# Shaping a minibinder against an Ignavibacteria mRNA interferase

The binder covers a surface of an mRNA interferase from Ignavibacteria where helices, strands and loops meet. Isoleucine, leucine and valine side chains make up much of it, with polar residues among them.

Target sequence: MSSSKIYPKQCEIWKINLDPTLGSEMKKTRPVIIISNSIVNKSSLRIVVPLTGYKPDDDQWDWKIKITPDNINGLTKDSVVDALNIRSVSLDRFQQKLGVISVDKLLEIQNAVTMIIEEI

Starting minibinder, 94 residues: DDLLGLIPDEDATELTEEQYQAVKRSPRLKRFAAMMANDQQAHAVAAVAMQVYRRRYKELKAAGKEGTPEFDETYRKFRYYQAFSLVFLYELEQ

Structure prediction before any mutation:
């Protein structure tokens, strides 16, 4: 018997398990930022964007957002969010909270997502 | 394509079966869905877009812009993405 009473919420960074995934390249644990709000978070889902290691070439893309380590986000290296990798994932995948991002970063990421789709 | 009348509650968190079927027939939803790789992405993109446009229309209202074309368009986008988000949530929970 176990009861996991986690409530991953907006702006938090969590380590999650992405196995199984639609592609083989996402078969391991990865830090993600939760961008979903309290309405979506009433469900068993969280909307997330994965973090990867930052590379200077990422700067050329408006929908890639750099996240630099600070005293609240728990990151150890320059990281990047690619808004194209946004997805909904189950609470069952969540393992460990790593930290939080600022509201300003949240807004940057949300705007990057809408930038991709604004032609609808 | 009149999605606002189908889901009158701007704070709705789920759809009835009838609302789901009506929104699913929308040409605008079908166009959005064709751009998405899968339901997980579709739900995620629609839900974020809904929040961005919800924030924007409230800012326009606070700035005294209610009734302008900009406000009306922003409010409609909020409601379109609300409907899309709820359709894909419905499908993910099936």
């Amino acid at each position: 018997m176990s009861s996991s009473k986690i409530y991953p919420k907006q702006c938090e960074i969590w380590k999650i398990n992405l196995d199984p995934t639609l592609g083989s390249e996402m078969k391991k644990t990865r830090p993600v930022i939760i961008i979903s709000n309290s309405i979506v978070n009433k469900s068993s889902l969280r909307i997330v964007v994965p973090l990867t290691g930052y590379k200077p070439d990422d700067d050329q893309w408006d929908w890639k957002i750099k996240i630099t380590p600070d005293n609240i986000n728990g990151l150890t290296k320059d990281s990047v969010v690619d808004a194209l990798n946004i997805r909904s994932v189950s609470l069952d995948r969540f393992q460990q909270k790593l930290g939080v991002i600022s509201v300003d970063k949240l807004l940057e990421i949300q705007n990057a997502v809408t930038m991709i789709i604004e032609e609808i | 394509d009149d999605l606002l009348g189908l889901i009158p509650d701007e704070d709705a968190t789920e759809l009835t079966e009838e609302q789901y079927q009506a929104v699913k027939r929308s040409p605008r939803l079908k166009r959005f869905a064709a751009m998405m790789a899968n339901d997980q992405q579709a739900h995620a993109v629609a839900a974020v877009a809904m929040q961005v446009y919800r924030r924007r229309y409230k800012e326009l209202k606070a700035a005294g812009k209610e009734g302008t074309p900009e406000f009306d368009e922003t409010y409609r986008k909020f409601r379109y993405y609300q409907a899309f988000s709820l359709v894909f949530l419905y499908e993910l929970e099936q």

All structures and outcomes here are computed, and none has been tested in the laboratory. Each step makes one or more replacements in the parent, the best binder so far.

## Step 1: Q51I

What happens when isoleucine replaces glutamine in binder helix 3?

Prediction: Q51I scores above the parent and is carried forward. Both side chains rest against target N37, so no new partner explains the gain. Isoleucine may simply suit a neighborhood that includes the nonpolar target residues I39 and V40.

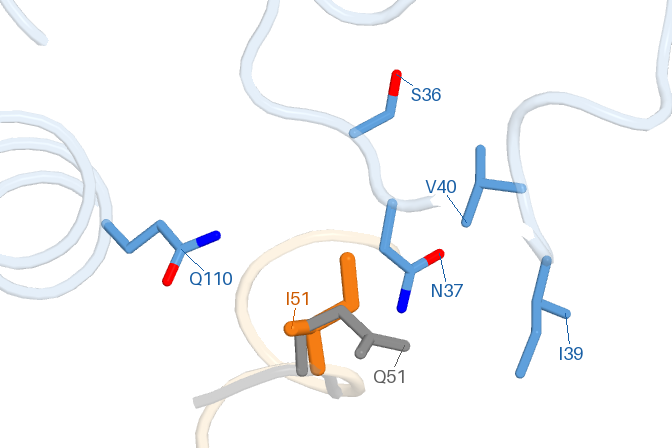
Q51I beside target S36, N37, I39, V40 and Q110, with the old side chain gray, the new one orange and target residues blue. Each close-up shows one of several predicted models, with close polar atoms joined by dashes; some don't hold up in repeat predictions, and the text doesn't count them.

## Step 2: V45L, V48A and Y53W

How does helix 3 fare with one valine enlarged, another shortened and a tyrosine turned to tryptophan?

Prediction: The calculation strongly disfavors the set, and the parent stays. In the parent, binder V45 meets target I117, binder V48 meets target Q110 and V113, and binder Y53 hydrogen-bonds to target E118. The variant cannot be placed reliably on the target. Disturbed nonpolar packing is a plausible cause, but no single replacement can be blamed.

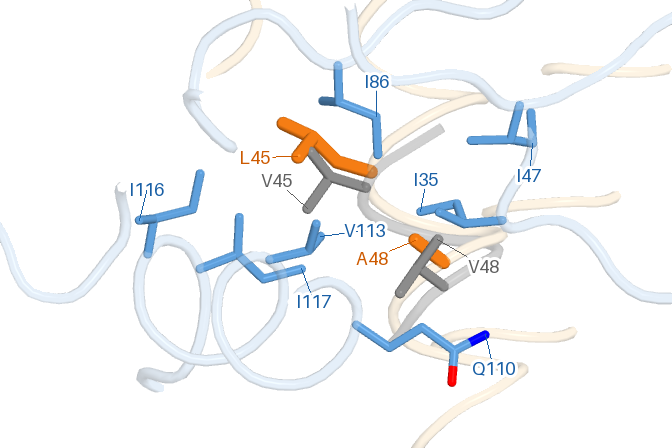
V48A and V45L near target I35, I47, I86, V113 and I117.

## Step 3: K24S

Does it matter if a lysine in helix 1 becomes serine?

Prediction: K24S is predicted to be neutral and is not kept. Neither residue makes lasting contact with the target, which probably explains why losing the charge matters little.

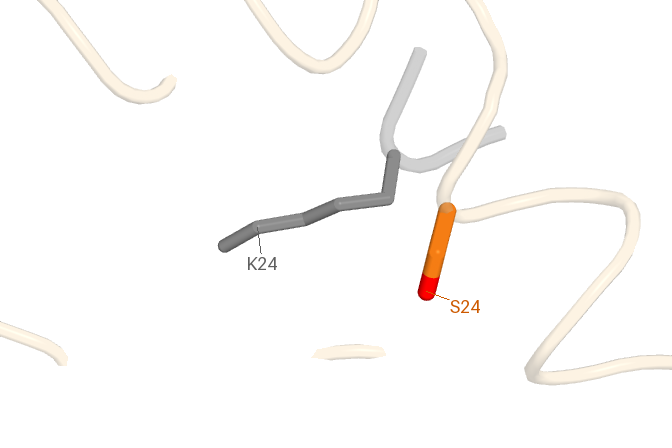
K24S, with no target residue near enough to draw.

## Step 4: P8D and R56A

What follows from putting aspartate in a loop and alanine in helix 3?

Prediction: The pair is favored by the calculation and enters the parent. Binder position 8 has no stable target contact before or after, while R56A removes a salt bridge to target E118. Elsewhere, binder A47 now meets target V40, and binder L89 meets target S43. The salt bridge appears dispensable, although either replacement could be behind the gain.

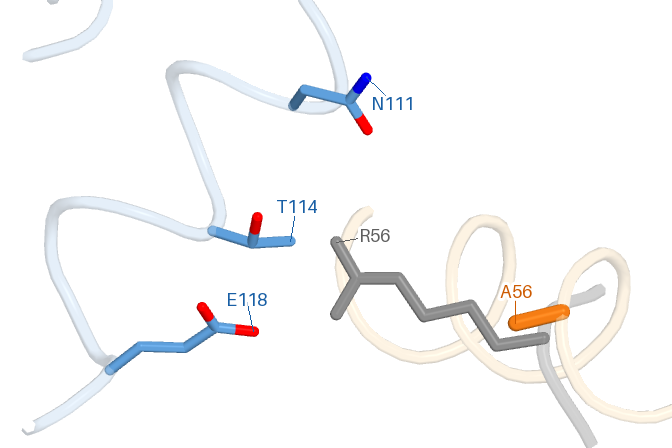
R56A with target N111, T114 and E118.

## Step 5: R54V and L89M

What is the effect of valine in helix 3 together with methionine in helix 4?

Prediction: The variant scores about level with the parent and is set aside. R54V gives up a glancing contact with target I39, and L89M loosens contact with target S43 and L45. Binder A47 leaves target V40, but binder E93 gains a hydrogen bond to the backbone of target S44 and lies against target L45. These shifts may cancel out.

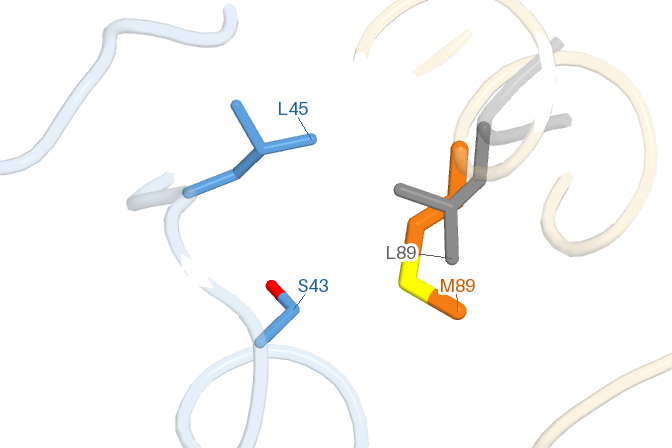
L89M beside target S43 and L45.

## Step 6: F32V, Q40Y and V48M

How does a smaller residue in helix 2 combine with two larger ones in helix 3?

Prediction: This design scores far below the parent and is dropped. F32V loses a light touch on target I117. Q40Y still hydrogen-bonds to target S88, but the backbone-to-backbone bond is gone. V48M retains target I35, I86, Q110 and V113 and adds I47, while binder H43, V45 and L92 each lose packing. Methionine may crowd a site that valine already fills, though its effect is not isolated.

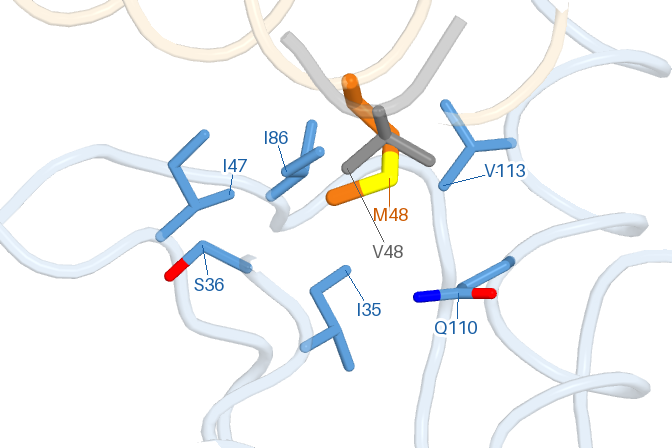
V48M among target I35, I47, I86, Q110 and V113.

## Step 7: Y81K and E93L

What if helix 4 trades a tyrosine for lysine and a glutamate for leucine?

Prediction: The pair is predicted to be highly deleterious, so the parent stands. Binder Y81 lies against target I117 in the parent, and binder E93 grazes target S43 and S44. No dependable bound arrangement emerges for the variant. A charged lysine facing isoleucine is a likely mismatch, but E93L may contribute.

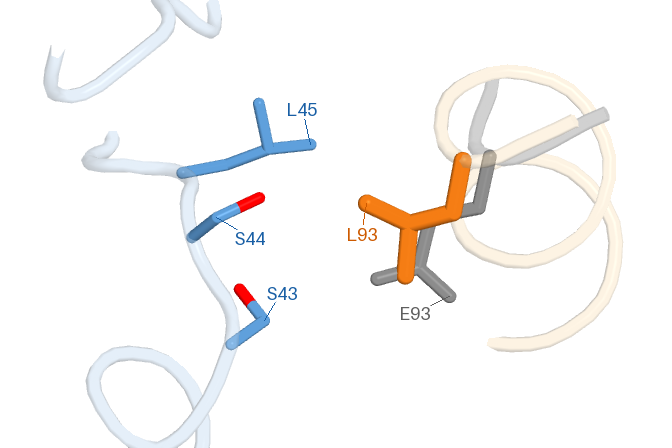
E93L with target S43, S44 and L45.

## Step 8: Y81V and E93K

How do valine and lysine fare at those same positions?

Prediction: They score below the parent and are not retained. Binder V81 only just reaches target I117, and K93 loses the faint contact with target S43 and S44. The hydrogen bond from binder Y53 to target E118 also disappears. Valine is nonpolar but may be too short to stand in for the ring.

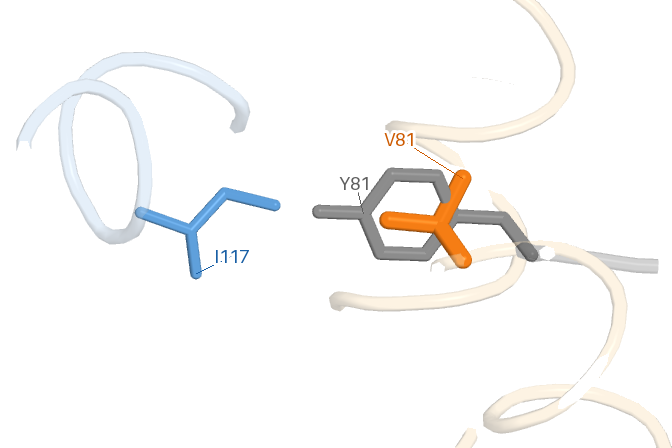
Y81V next to target I117.

## Step 9: V48W and R55Y

What do two aromatic replacements do in helix 3?

Prediction: The calculation disfavors them, leaving the parent unchanged. Binder W48 reaches target I117 and hydrogen-bonds to target T114, but gives up target I86. R55Y loses both the contact with target L107 and the hydrogen bond to target Q110. The cost could come from tryptophan's bulk, the missing arginine or both.

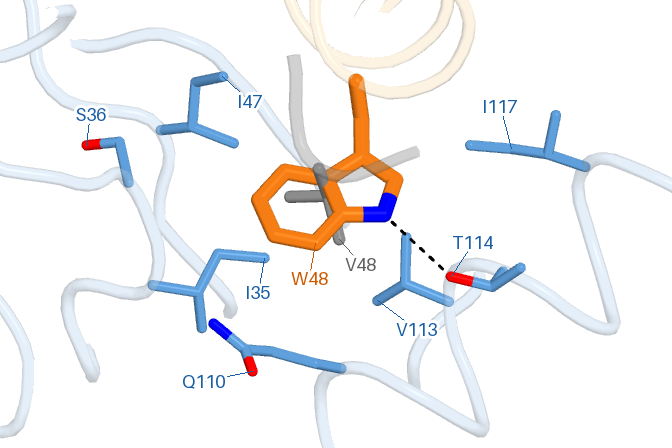
V48W among target I35, Q110, V113, T114 and I117.

## Step 10: Y81I

What does isoleucine alone do at binder position 81?

Prediction: Y81I is predicted to be deleterious and is discarded. Like tyrosine, isoleucine contacts target I117, and binder F32, M35 and Y53 now press against that residue too. However, binder H43, A47 and I51 lose packing against target S88, V40 and S36, respectively. A branched side chain in place of a flat ring may seat the binder differently.

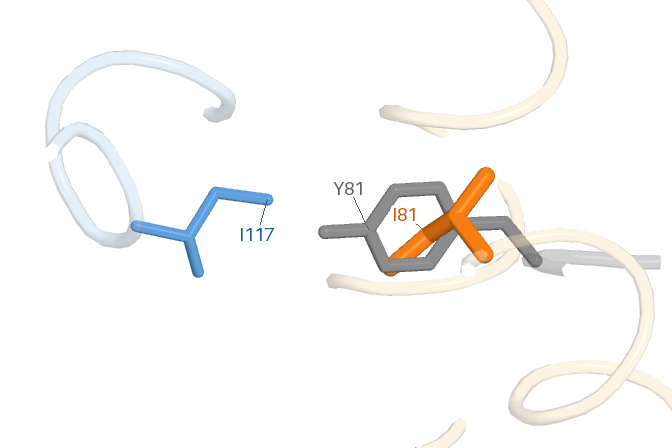
Y81I next to target I117.

## Step 11: H43Y

How does the design respond when a histidine in helix 3 becomes tyrosine?

Prediction: H43Y is predicted to be beneficial and joins the parent. Histidine rests on target I47 and S88 and hydrogen-bonds to the latter. Tyrosine gives up that bond, keeps both contacts and extends to target L45. Its larger ring probably covers these nonpolar strand residues well enough to outweigh the loss.

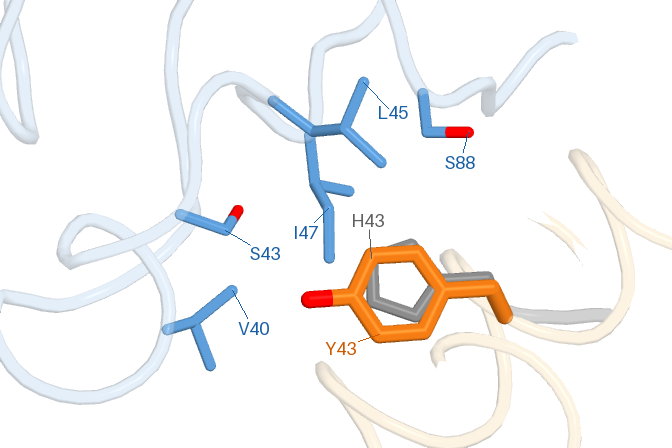
H43Y with target V40, S43, L45, I47 and S88.

## Step 12: Y53S and K77E

What comes of a serine in helix 3 and a charge reversal in helix 4?

Prediction: The result scores below the parent, which is retained. Y53S removes the hydrogen bond to target E118, and K77E ends a marginal contact with target I120. Binder V48 also parts from target I86. Serine's short reach may be responsible, or the added negative charge near the target's acidic C-terminus.

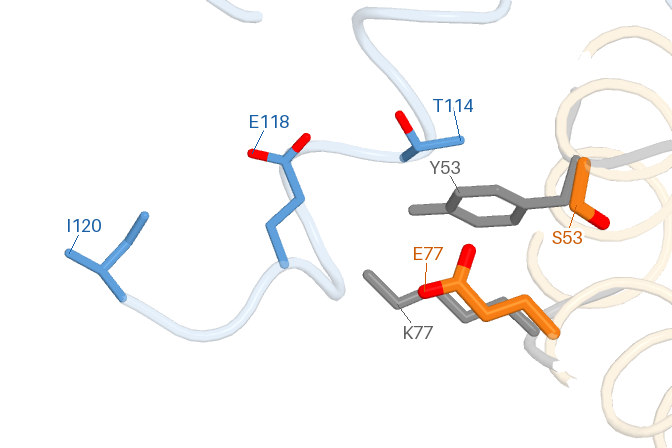
K77E and Y53S with target T114, E118 and I120.

## Step 13: R55S and Y81V

What happens when helices 3 and 4 each receive a smaller side chain?

Prediction: The combination is heavily disfavored and goes no further. Binder S55 has none of arginine's contacts with target L107 and Q110, and binder V81 merely brushes target I117 and I120, where tyrosine sits firmly. The drop is larger than with Y81V in step 8, suggesting that R55 matters, although the parent and the accompanying replacement both differ.

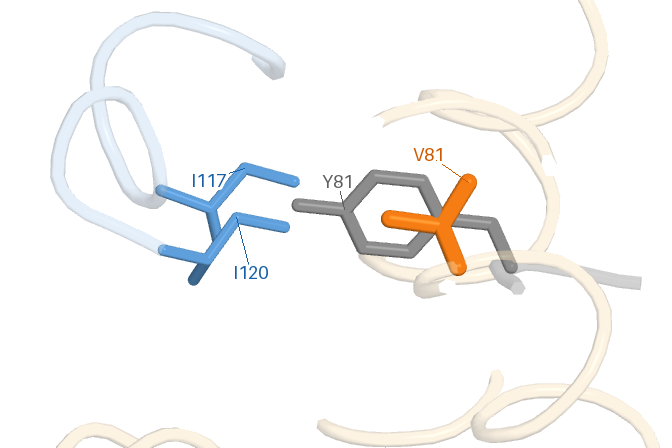
Y81V beside target I117 and I120.

## Step 14: R31K and Y81F

How do conservative replacements in helices 2 and 4 compare with the parent?

Prediction: Together they score above it, and both are adopted. Binder K31 lightly touches target E119, whereas arginine has no stable partner. Binder F81 keeps target I117 but releases target I120, which binder M35 now meets, and binder D11 gains target I39. The tyrosine hydroxyl seems unnecessary, though the gain belongs to the pair.

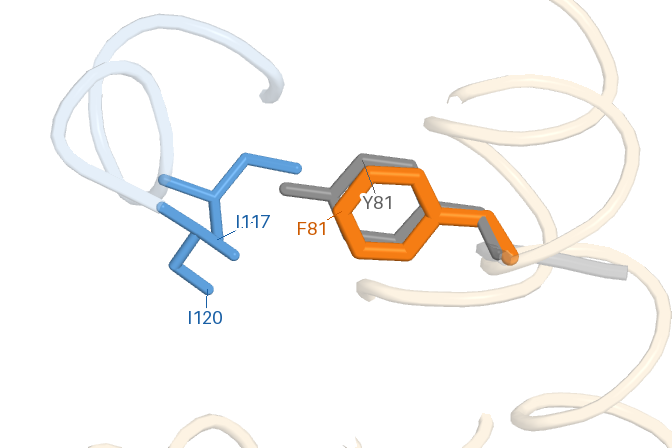
Y81F beside target I117 and I120.

## Step 15: N38D, E59Q and R79K

What results from exchanging similar polar residues in a loop, helix 3 and helix 4?

Prediction: The calculation favors the set, which becomes the new parent. None of these positions holds a lasting contact with the target before or after, so the contacts do not explain the gain.

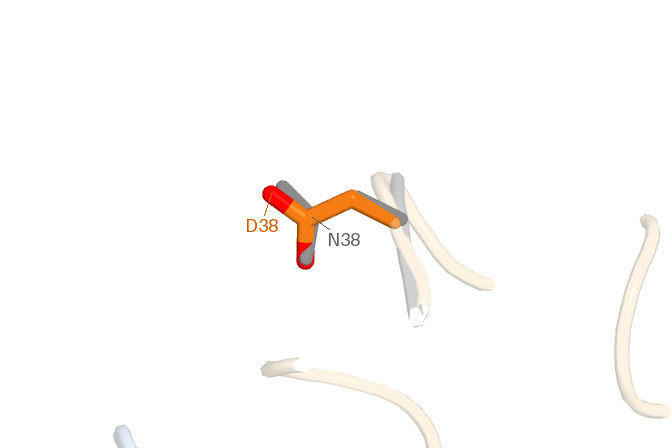
N38D, with no target residue near enough to draw.

## Step 16: G5P and Y43H

What if a loop glycine becomes proline while binder position 43 returns to histidine?

Prediction: The pair is predicted to be deleterious and is not kept. Binder position 5 has no stable target contact in either form. Histidine touches target L45, I47 and S88, as tyrosine does, and restores the hydrogen bond to target S88. The contacts alone do not account for the decline. It agrees with the preference for tyrosine in step 11, but proline may also play a part.

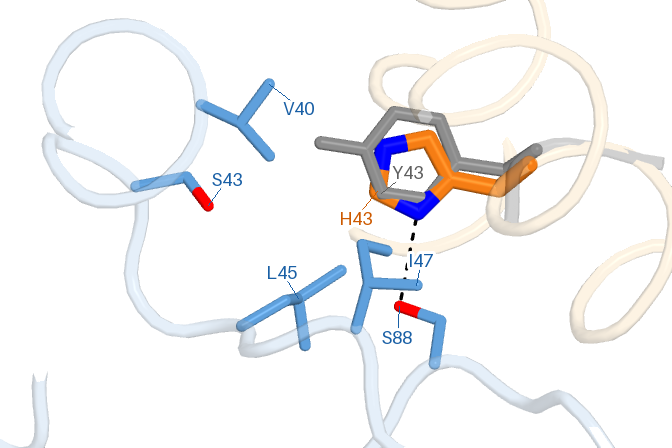
Y43H with target V40, S43, L45, I47 and S88.

## The resulting design

The best design overall comes from step 15 and scores far above the start. It carries P8D, R31K, N38D, H43Y, Q51I, R56A, E59Q, R79K and Y81F.

Final sequence: DDLLGLIDDEDATELTEEQYQAVKRSPRLKKFAAMMADDQQAYAVAAVAMIVYRRAYKQLKAAGKEGTPEFDETYRKFKYFQAFSLVFLYELEQ

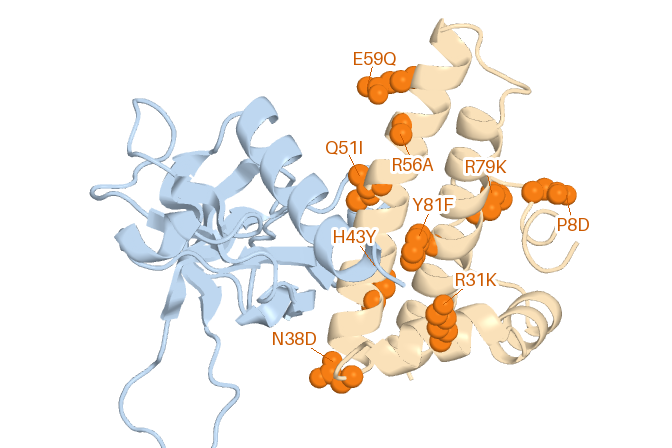
The final complex, with the target pale blue, the binder pale orange and side chains that differ from the start as orange spheres.

## What this target wants from a binder

The predictions favor a largely nonpolar face on binder helix 3. A44 sits against target I47, I86 and R87, V45 against target I117, and V48 among target I35, I86, Q110 and V113. Binder A47 and V52 extend this face. Single replacements support tyrosine at binder position 43, over target L45 and I47, and isoleucine at 51, beside target S36, N37 and V40.

Hydrogen bonds flank the face, from binder Q40 to target S88 and from binder R55 to target Q110. Both residues look worth keeping, although neither is changed alone. On helix 4, the calculation prefers an aromatic ring at position 81 against target I117, with binder F32 and M35 covering target I117 and I120 from helix 2.

The predictions argue against lysine, valine or isoleucine at binder position 81. With less certainty, since the replacements come in groups, they also argue against shrinking or enlarging V48 and replacing Y53 or R55. A polar contact need not be kept for its own sake: favored designs give up both the salt bridge of binder R56 and the hydrogen bond of binder H43.